Redesigning a Nanobody Against a Nostocales NACHT-NTPase Domain, Variant by Variant

The target is the NACHT-NTPase and P-loop NTPases N-terminal domain-containing protein from Nostocales, an order of cyanobacteria. The sequence used here may be only one domain of it.

Target sequence: MEPTTMTATAIGSLLLVKIGEGAATEVGKQVFEKFKKLLSPLLHEKAKKLLSLLRIKLPNAAKAIEQAPELPLDMNTIEVELQTAIQSDDELANAVWEIDKVVKEDPELTQAVTELVDDIKSQPSGKQNFTNFIEKVVNLVQGTGASINIDKQDIHF

The binder is a nanobody, a single antibody domain that reaches its target mainly through three loops, CDR1, CDR2 and CDR3. Both chains are numbered sequentially from their first residue.

Starting nanobody: QVQLQESGGGLVQAGGSLRLSCAASGRDINNKIMGWFRKAPGKEREFVAAILLSSDNPYYADSVKGRFAFSRDNAKNTVYLQMNSLKPEDTAVYYCVAEREFTLLVENEGVWDYWGQGTQVTVSS

Co-folded model of the target and the binder:
């Protein structure tokens, strides 16, 4: 809906990568593998770089991101902390900049990150339901791609 | 005082190229980011590109990516917008922009405190 800020995009991307590195016990293996295909090697690289910088420069923010969903994530607080830090830290600003560029070049990834950020902001004190999120994102990919896909080869008979 | 002076606009045929320049001076400009916006007749101002100066790292609007290249001259306080494969829809007044306080909200025209007078680019079919 509304454009997501670069800092919110960066935080959402870290969470998206974390979800993709987790276990797929509740969504089913095939659905989870489709979700993981949204996460390019380049996104993983940029997310790893940003997280390593956060562990040094904003350790409380890094800890909060790494503890989701087991602990609630206050997206607005982390976003403000990151926005403040980039004012005086060129390396951190560049890492945020680089993630936004990767996300913005991929419409499906852009929408996945935007949906994640919106979901987290709508439930700031609750445990995030990533199972429903993963299913939503996979349905989005199926809706935007060619309807004639491998999983629906009805001609197989 | 802060001054942004654009140059390099003009008339060019579709498929052609132009290089815009922006010379910046003043003490209230942050030295971290510069940008370009454009305004076509009857349209809102539109983000074109920004460059993170410390890493020489440009960022482009989708409509110009792959055709425009944003760069800087290290020896001069000048940035450039190389515009290739120009289309009639690129016709606009192009503005160089700068911030007082550094933000990464580059597509939001409200964060850019300083605007040049603009240079006209006209692309004929």
């Amino acid at each position: 809906m509304e454009p997501t800020t670069m800092t919110a995009t960066a935080i959402g991307s870290l969470l998206l990568v974390k979800i993709g590195e987790g276990a797929a016990t509740e969504v089913g293996k095939q659905v989870f593998e489709k979700f993981k295909k949204l996460l390019s090697p380049l996104l993983h690289e940029k997310a790893k770089k940003l997280l390593s910088l956060l562990r040094i420069k904003l350790p409380n923010a890094a800890k909060a991101i790494e503890q989701a969903p087991e602990l609630p994530l206050d997206m607005n607080t982390i976003e403000v902390e990151l926005q403040t830090a980039i004012q005086s830290d060129d390396e951190l600003a560049n890492a945020v900049w680089e993630i936004d560029k990767v996300v913005k070049e991929d419409p499906e990834l852009t929408q996945a990150v935007t949906e994640l950020v919106d979901d987290i902001k709508s439930q700031p004190s609750g445990k995030q339901n990533f199972t429903n999120f993963i299913e939503k994102v996979v349905n989005l990919v199926q809706g935007t791609g060619a309807s004639i896909n491998i999983d629906k080869q009805d001609i197989h008979f | 005082q802060v001054q942004l002076q654009e140059s390099g606009g003009g008339l060019v045929q579709a498929g052609g190229s132009l290089r815009l320049s922006c010379a910046a001076s003043g003490r209230d400009i942050n030295n971290k980011i510069m940008g370009w916006f454009r305004k076509a007749p009857g349209k809102e101002r539109e983000f074109v590109a920004a460059i993170l100066l410390s890493s020489d790292n440009p960022y482009y609007a989708d409509s110009v990516k792959g055709r425009f290249a944003f760069s800087r001259d290290n020896a001069k306080n000048t940035v450039y917008l190389q515009m290739n494969s120009l289309k009639p829809e690129d016709t606009a007044v192009y503005y160089c922009v700068a911030e007082r306080e550094f933000t990464l909200l580059v597509e939001n025209e409200g964060v850019w405190d300083y605007w040049g007078q603009g240079t006209q680019v006209t692309v004929s079919s």

The site is mostly helical. Its centerpiece is the target's Trp97, surrounded by greasy Met6, Ile86, Ala93 and Val96, polar Gln87 and Asn94, acidic Asp90, Glu98 and Glu105, and basic Lys101 and Lys104. In the starting design, the binder's Ile33, Leu52, Asn57, Tyr59, Leu104 and Val106 all pack against Trp97, while its Lys32 and Lys65 form salt bridges with Asp90 and Glu105. Every structure and every verdict on binding below comes from computation, not from an experiment. Each variant is compared with the incumbent, the best design so far.

What happens when three binder residues change together: leucine 52 to methionine and serine 55 to glycine in CDR2, and phenylalanine 102 to leucine in CDR3?
Result: The trio is expected to hurt binding badly, and the incumbent stays. Before the change, Leu52 packs on the target's Asn94 and Trp97, Ser55 hydrogen-bonds to Asn94, and Phe102 packs on Ile86 and Ala93. The model finds no reliable placement for the variant. Glycine has no side chain to hydrogen-bond with and leucine lacks an aromatic ring, so either loss may matter, but the three mutations can't be separated here.

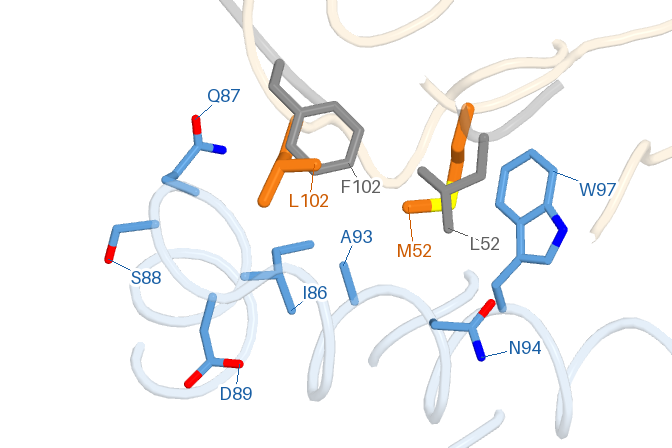
Phenylalanine 102 to leucine and leucine 52 to methionine, laid onto the earlier design's pose, with the old side chains gray, the new ones orange and target residues including Ile86, Ala93, Asn94 and Trp97 blue. Each close-up shows one of several predicted models, with close polar atoms joined by dashes; the text counts only contacts that most of the models share.

Can the binder's CDR2 take a slightly smaller greasy residue, with leucine 52 to valine alone?
Result: This is a far poorer predicted binder, so leucine remains. Leu52 sits against the target's Asn94 and Trp97, and with valine the modelled complex loses its dependable pose. Valine is just as greasy but smaller, so it probably fills the space beside Trp97 less well.

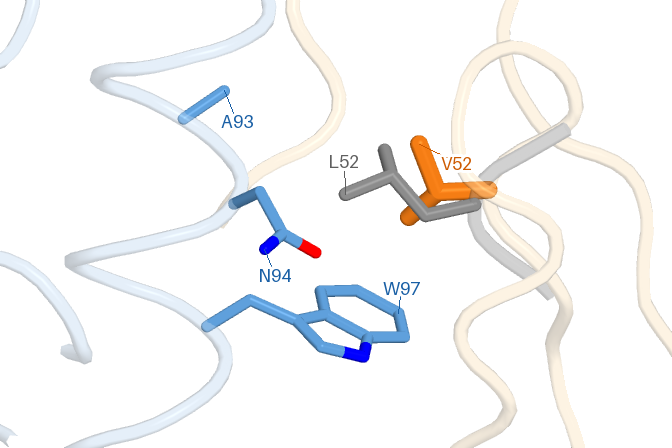
Leucine 52 to valine, laid onto the earlier design's pose, near Ala93, Asn94 and Trp97 of the target.

How does the binder respond to isoleucine 51 to lysine and tyrosine 59 to lysine in CDR2, together with glutamate 107 to aspartate in CDR3?
Result: The combination scores far below the incumbent and is dropped. Tyr59 packs on the target's Trp97, Lys101 and Lys104, whereas Ile51 and Glu107 make only marginal contact, with Trp97 and Lys104 respectively. No trustworthy pose survives. A lysine at 59 would put positive charge near two target lysines, a likely problem, though the blame can't be assigned to one mutation.

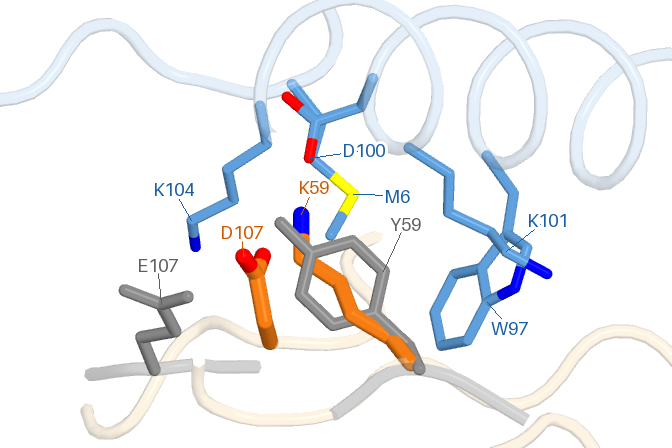
Tyrosine 59 to lysine and glutamate 107 to aspartate, laid onto the earlier design's pose, near Met6, Trp97, Asp100, Lys101 and Lys104 of the target.

What does a large aromatic do in CDR2, with serine 55 to phenylalanine?
Result: The calculation favors it, and Phe55 is carried forward in the new incumbent. Ser55 makes a hydrogen bond to the target's Asn94. Phe55 gives that up and packs on Asp90 and Asn94 instead, while neighboring Ser54 loses its packing on Asp90. The broader contact surface of the ring probably outweighs the lost bond.

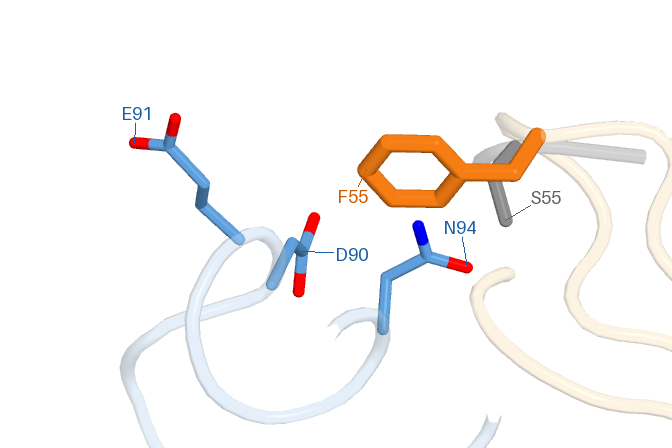
Serine 55 to phenylalanine, near Asp90, Glu91 and Asn94 of the target.

Does CDR1 need its positive charge, or will lysine 32 to asparagine do?
Result: Computed binding goes down sharply, so lysine stays. Lys32 forms a salt bridge with the target's Asp90. Asparagine is polar but uncharged and can't replace that bridge, which may be why the model no longer arrives at a convincing pose.

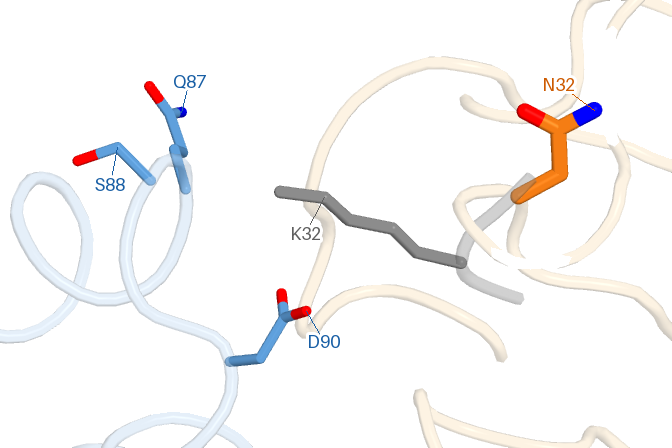
Lysine 32 to asparagine, laid onto the earlier design's pose, near Gln87, Ser88 and Asp90 of the target.

What if a CDR3 residue with no steady target contact has its charge reversed, by glutamate 101 to arginine?
Result: The variant scores above the incumbent and replaces it, so Arg101 joins Phe55. Arg101 itself only grazes the target's Gln87. Elsewhere, the binder's Tyr59 gains a hydrogen bond to Lys104 and Phe102 packs on Asp90, but Lys32 loses its salt bridge with Asp90. Removing a negative charge close to an acidic part of the target may help, though the direct contacts are too thin to prove it.

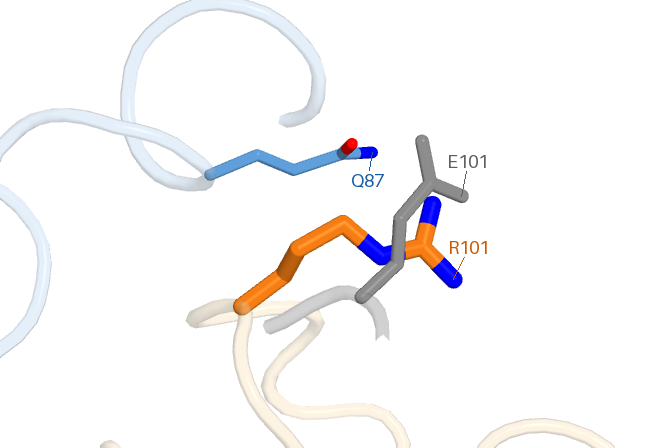
Glutamate 101 to arginine, near Gln87 of the target.

Could a polar side chain of similar length serve in CDR2, with leucine 52 to glutamine?
Result: It is strongly disfavored by the calculation, and the incumbent holds. Leu52 still packs on the target's Asn94 and Trp97, and glutamine leaves the complex without a credible pose. A polar amide is likely a poor replacement for a greasy side chain against Trp97.

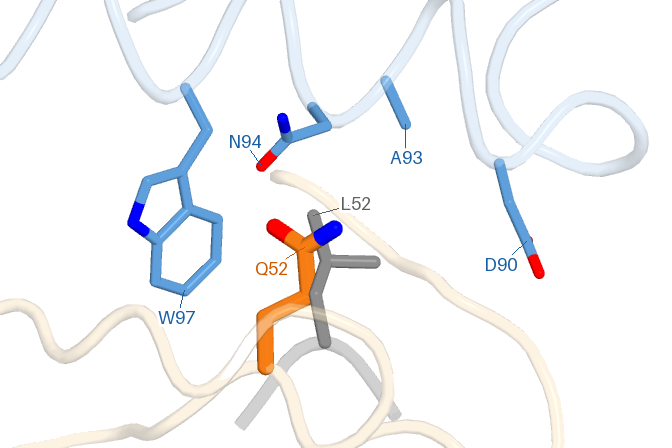
Leucine 52 to glutamine, near Asp90, Ala93, Asn94 and Trp97 of the target.

How do three mutations fare together: isoleucine 29 to valine in CDR1, isoleucine 51 to leucine in CDR2 and leucine 105 to tyrosine in CDR3?
Result: This is a poorer predicted binder, and none of the three is kept. Residue 29 has no steady target contact before or after, and residue 51 merely skims Trp97 in both designs. Leu105 only brushes the target's Gln83, while Tyr105 packs on Thr5. The binder's Lys32 regains its salt bridge with Asp90, but Tyr59 loses its packing on Met6 and its contacts with Asp100, including a hydrogen bond. Gains and losses are mixed, so the contacts don't settle the cause.

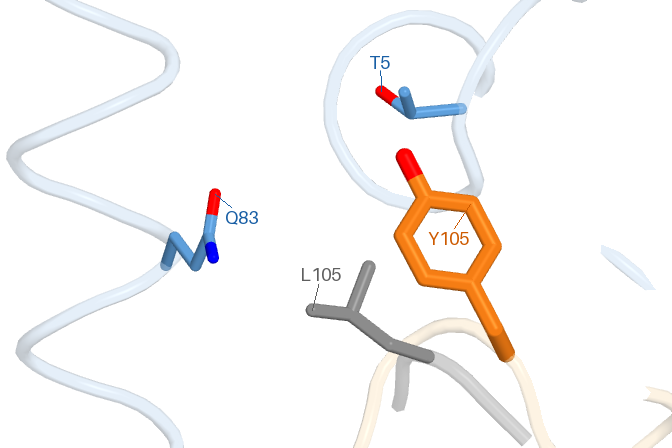
Leucine 105 to tyrosine, near Thr5 and Gln83 of the target.

Is any greasy residue enough at CDR2 position 55, or does phenylalanine 55 to leucine change matters?
Result: Leucine is expected to hurt binding badly, so Phe55 stays. Phe55 packs on the target's Asp90 and Asn94; with leucine, confidence in the pose disappears. Leucine is smaller and has no ring, so greasiness alone appears not to be enough.

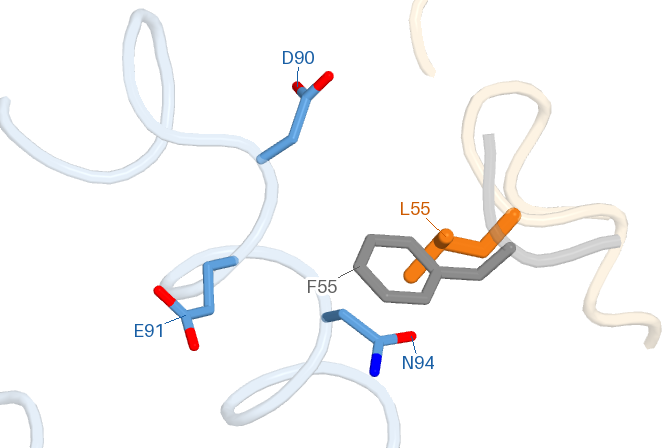
Phenylalanine 55 to leucine, near Asp90, Glu91 and Asn94 of the target.

What if isoleucine 51 to leucine and leucine 105 to tyrosine are paired with glutamate 99 to alanine in CDR3, leaving Ile29 alone?
Result: Computed binding goes up by a large margin, and all three mutations enter the new incumbent. Tyr105 now packs on the target's Met6 and its side chain hydrogen-bonds to the Met6 backbone. Lys32 recovers its salt bridge with Asp90, and Phe102 adds packing on Trp97 and a backbone hydrogen bond to Gln87. Tyr59 again gives up Met6 and Asp100. Tyrosine offers both a ring and a polar group, which suits its new contacts, but residue 99 touches nothing steadily, and the credit can't be divided among the three.

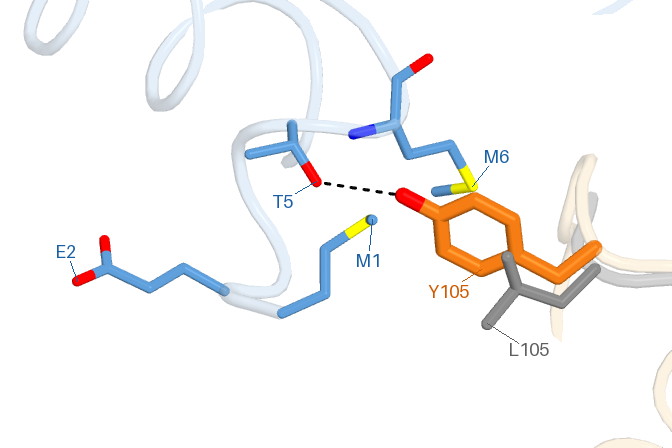
Leucine 105 to tyrosine, with the old binder laid onto the new pose, near Met1, Glu2, Thr5 and Met6 of the target.

Is there room for one more methyl group in CDR2, with serine 54 to threonine?
Result: The variant scores far below the incumbent, so serine is retained. Ser54 packs on the target's Asp90, and Thr54 keeps that packing and even adds a hydrogen bond to Asp90. The losses lie in CDR3: Tyr105 lets go of Met6, and Leu104 loses its backbone hydrogen bond to Lys104. The extra bulk may disturb the fit, but the local contacts alone don't explain the drop.

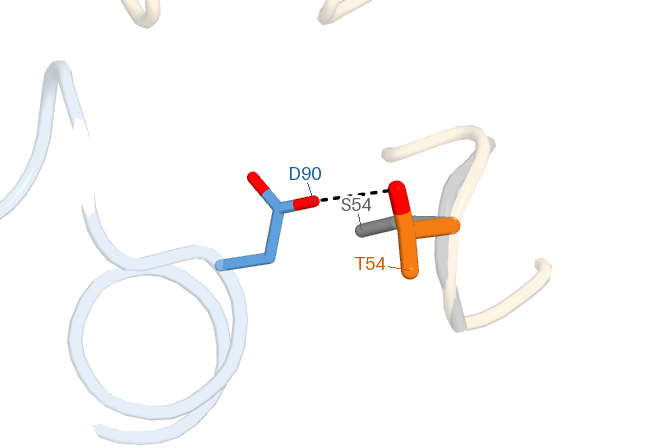
Serine 54 to threonine, near Asp90 of the target.

What do leucine 52 to threonine, asparagine 57 to methionine and leucine 104 to asparagine do as a set, the first two in CDR2 and the third in CDR3?
Result: The set is a far poorer predicted binder and is discarded. Leu52 packs on the target's Asn94 and Trp97. Asn57 hydrogen-bonds to Asn94, Glu98 and Lys101, and Leu104 packs on Met6, Val96, Trp97 and Asp100. The new model offers no pose worth trusting. The set swaps greasy for polar at two positions and polar for greasy at the third, a plausible mismatch, but their shares remain unknown.

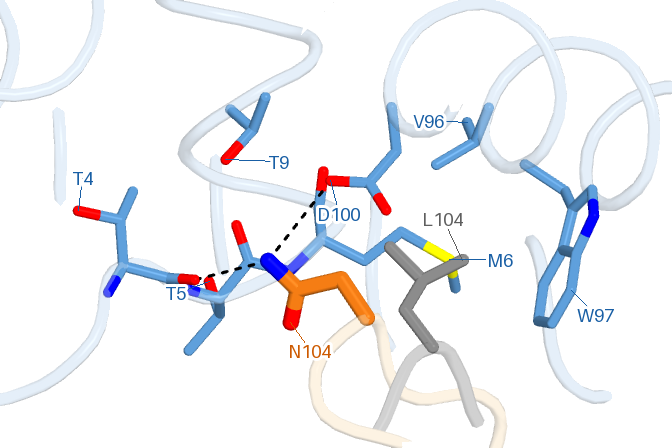
Leucine 104 to asparagine, near target residues including Met6, Val96, Trp97 and Asp100.

Can CDR2 do without a side chain at position 54, with serine 54 to glycine?
Result: The calculation disfavors it heavily, and Ser54 stays. Glycine loses the packing on the target's Asp90. Nearby, Phe55 loses Glu91, and Asn57 loses its hydrogen bonds to Asn94 and Glu98. Glycine's lack of a side chain explains the first loss, and its flexibility may contribute to the others.

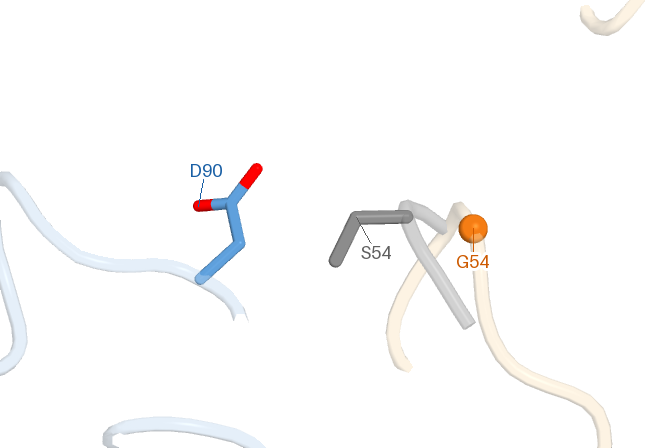
Serine 54 to glycine, near Asp90 of the target.

Will a small polar residue work in CDR3, with phenylalanine 102 to threonine?
Result: It is expected to hurt badly, so phenylalanine remains. Phe102 packs on the target's Ile86, Ala93 and Trp97. Thr102 keeps Ile86, adds packing on Gln87 and gains a hydrogen bond to Asp90, but loses Ala93, Trp97 and the backbone bond to Gln87. Lys32's salt bridge with Asp90 goes too. One new polar contact probably can't repay the lost aromatic packing.

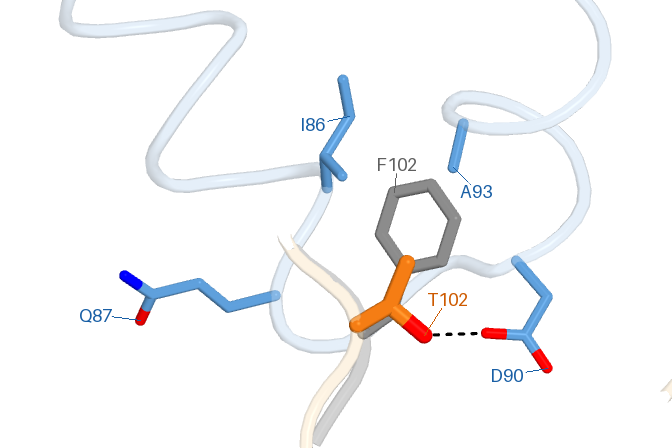
Phenylalanine 102 to threonine, with the old binder laid onto the new pose, near Ile86, Gln87, Asp90 and Ala93 of the target.

What follows when a positive charge enters CDR2, with proline 58 to arginine?
Result: Computed binding falls steeply, and the mutation is rejected. Pro58 makes a backbone hydrogen bond to the target's Lys101, and with arginine the pose is no longer dependable. Repulsion between arginine and the nearby lysine is a likely contributor.

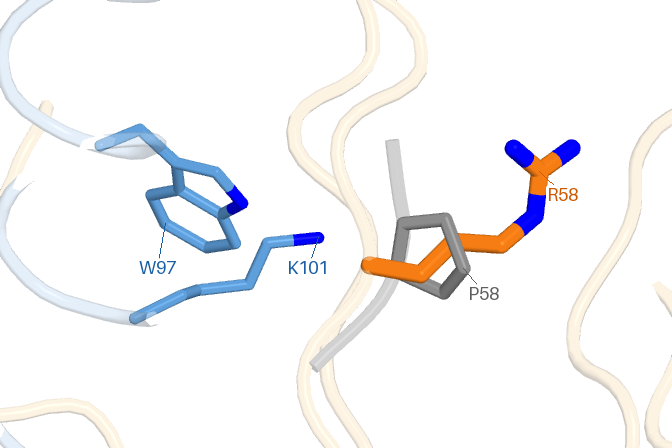
Proline 58 to arginine, laid onto the earlier design's pose, near Trp97 and Lys101 of the target.

The overall best is therefore the incumbent that carries Leu51, Phe55, Ala99, Arg101 and Tyr105. It is a far better predicted binder than the starting nanobody, and its modelled interface is confident.

Final nanobody: QVQLQESGGGLVQAGGSLRLSCAASGRDINNKIMGWFRKAPGKEREFVAALLLSFDNPYYADSVKGRFAFSRDNAKNTVYLQMNSLKPEDTAVYYCVAARRFTLYVENEGVWDYWGQGTQVTVSS

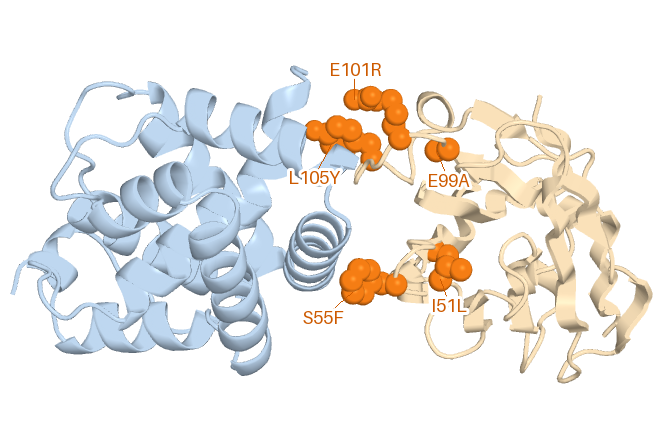
The whole final complex, with the target pale blue, the binder pale orange, and the side chains that differ from the start shown as orange spheres.

What does this target want from a binder? The predictions favor a greasy core on Trp97, and Leu52 is its most closely tested part: valine and glutamine each fail there alone, and methionine and threonine fail in company. Beside it, position 55 favors a large aromatic, with phenylalanine ahead of both serine and leucine. Position 102 also favors phenylalanine over threonine; leucine fails there too, but only within a group.

Around Asp90, the predictions favor lysine at 32 over asparagine, although one improved incumbent lacks that salt bridge. They favor arginine over glutamate at 101, and at 54 a serine that is neither enlarged to threonine nor trimmed to glycine. Near Lys101 and Lys104, they favor keeping Pro58 and advise against added positive charge; the lysine tried at 59 points the same way, but it came with other mutations.

Some lessons stay open. Asn57 and Leu104 make many contacts, yet were changed only in a group. Tyr105 appears in one poorer variant and one much better one, so its value seems to depend on its companions. The safest reading is to protect the packing on Trp97, match charge to charge around it, and treat even small changes in CDR2 with caution.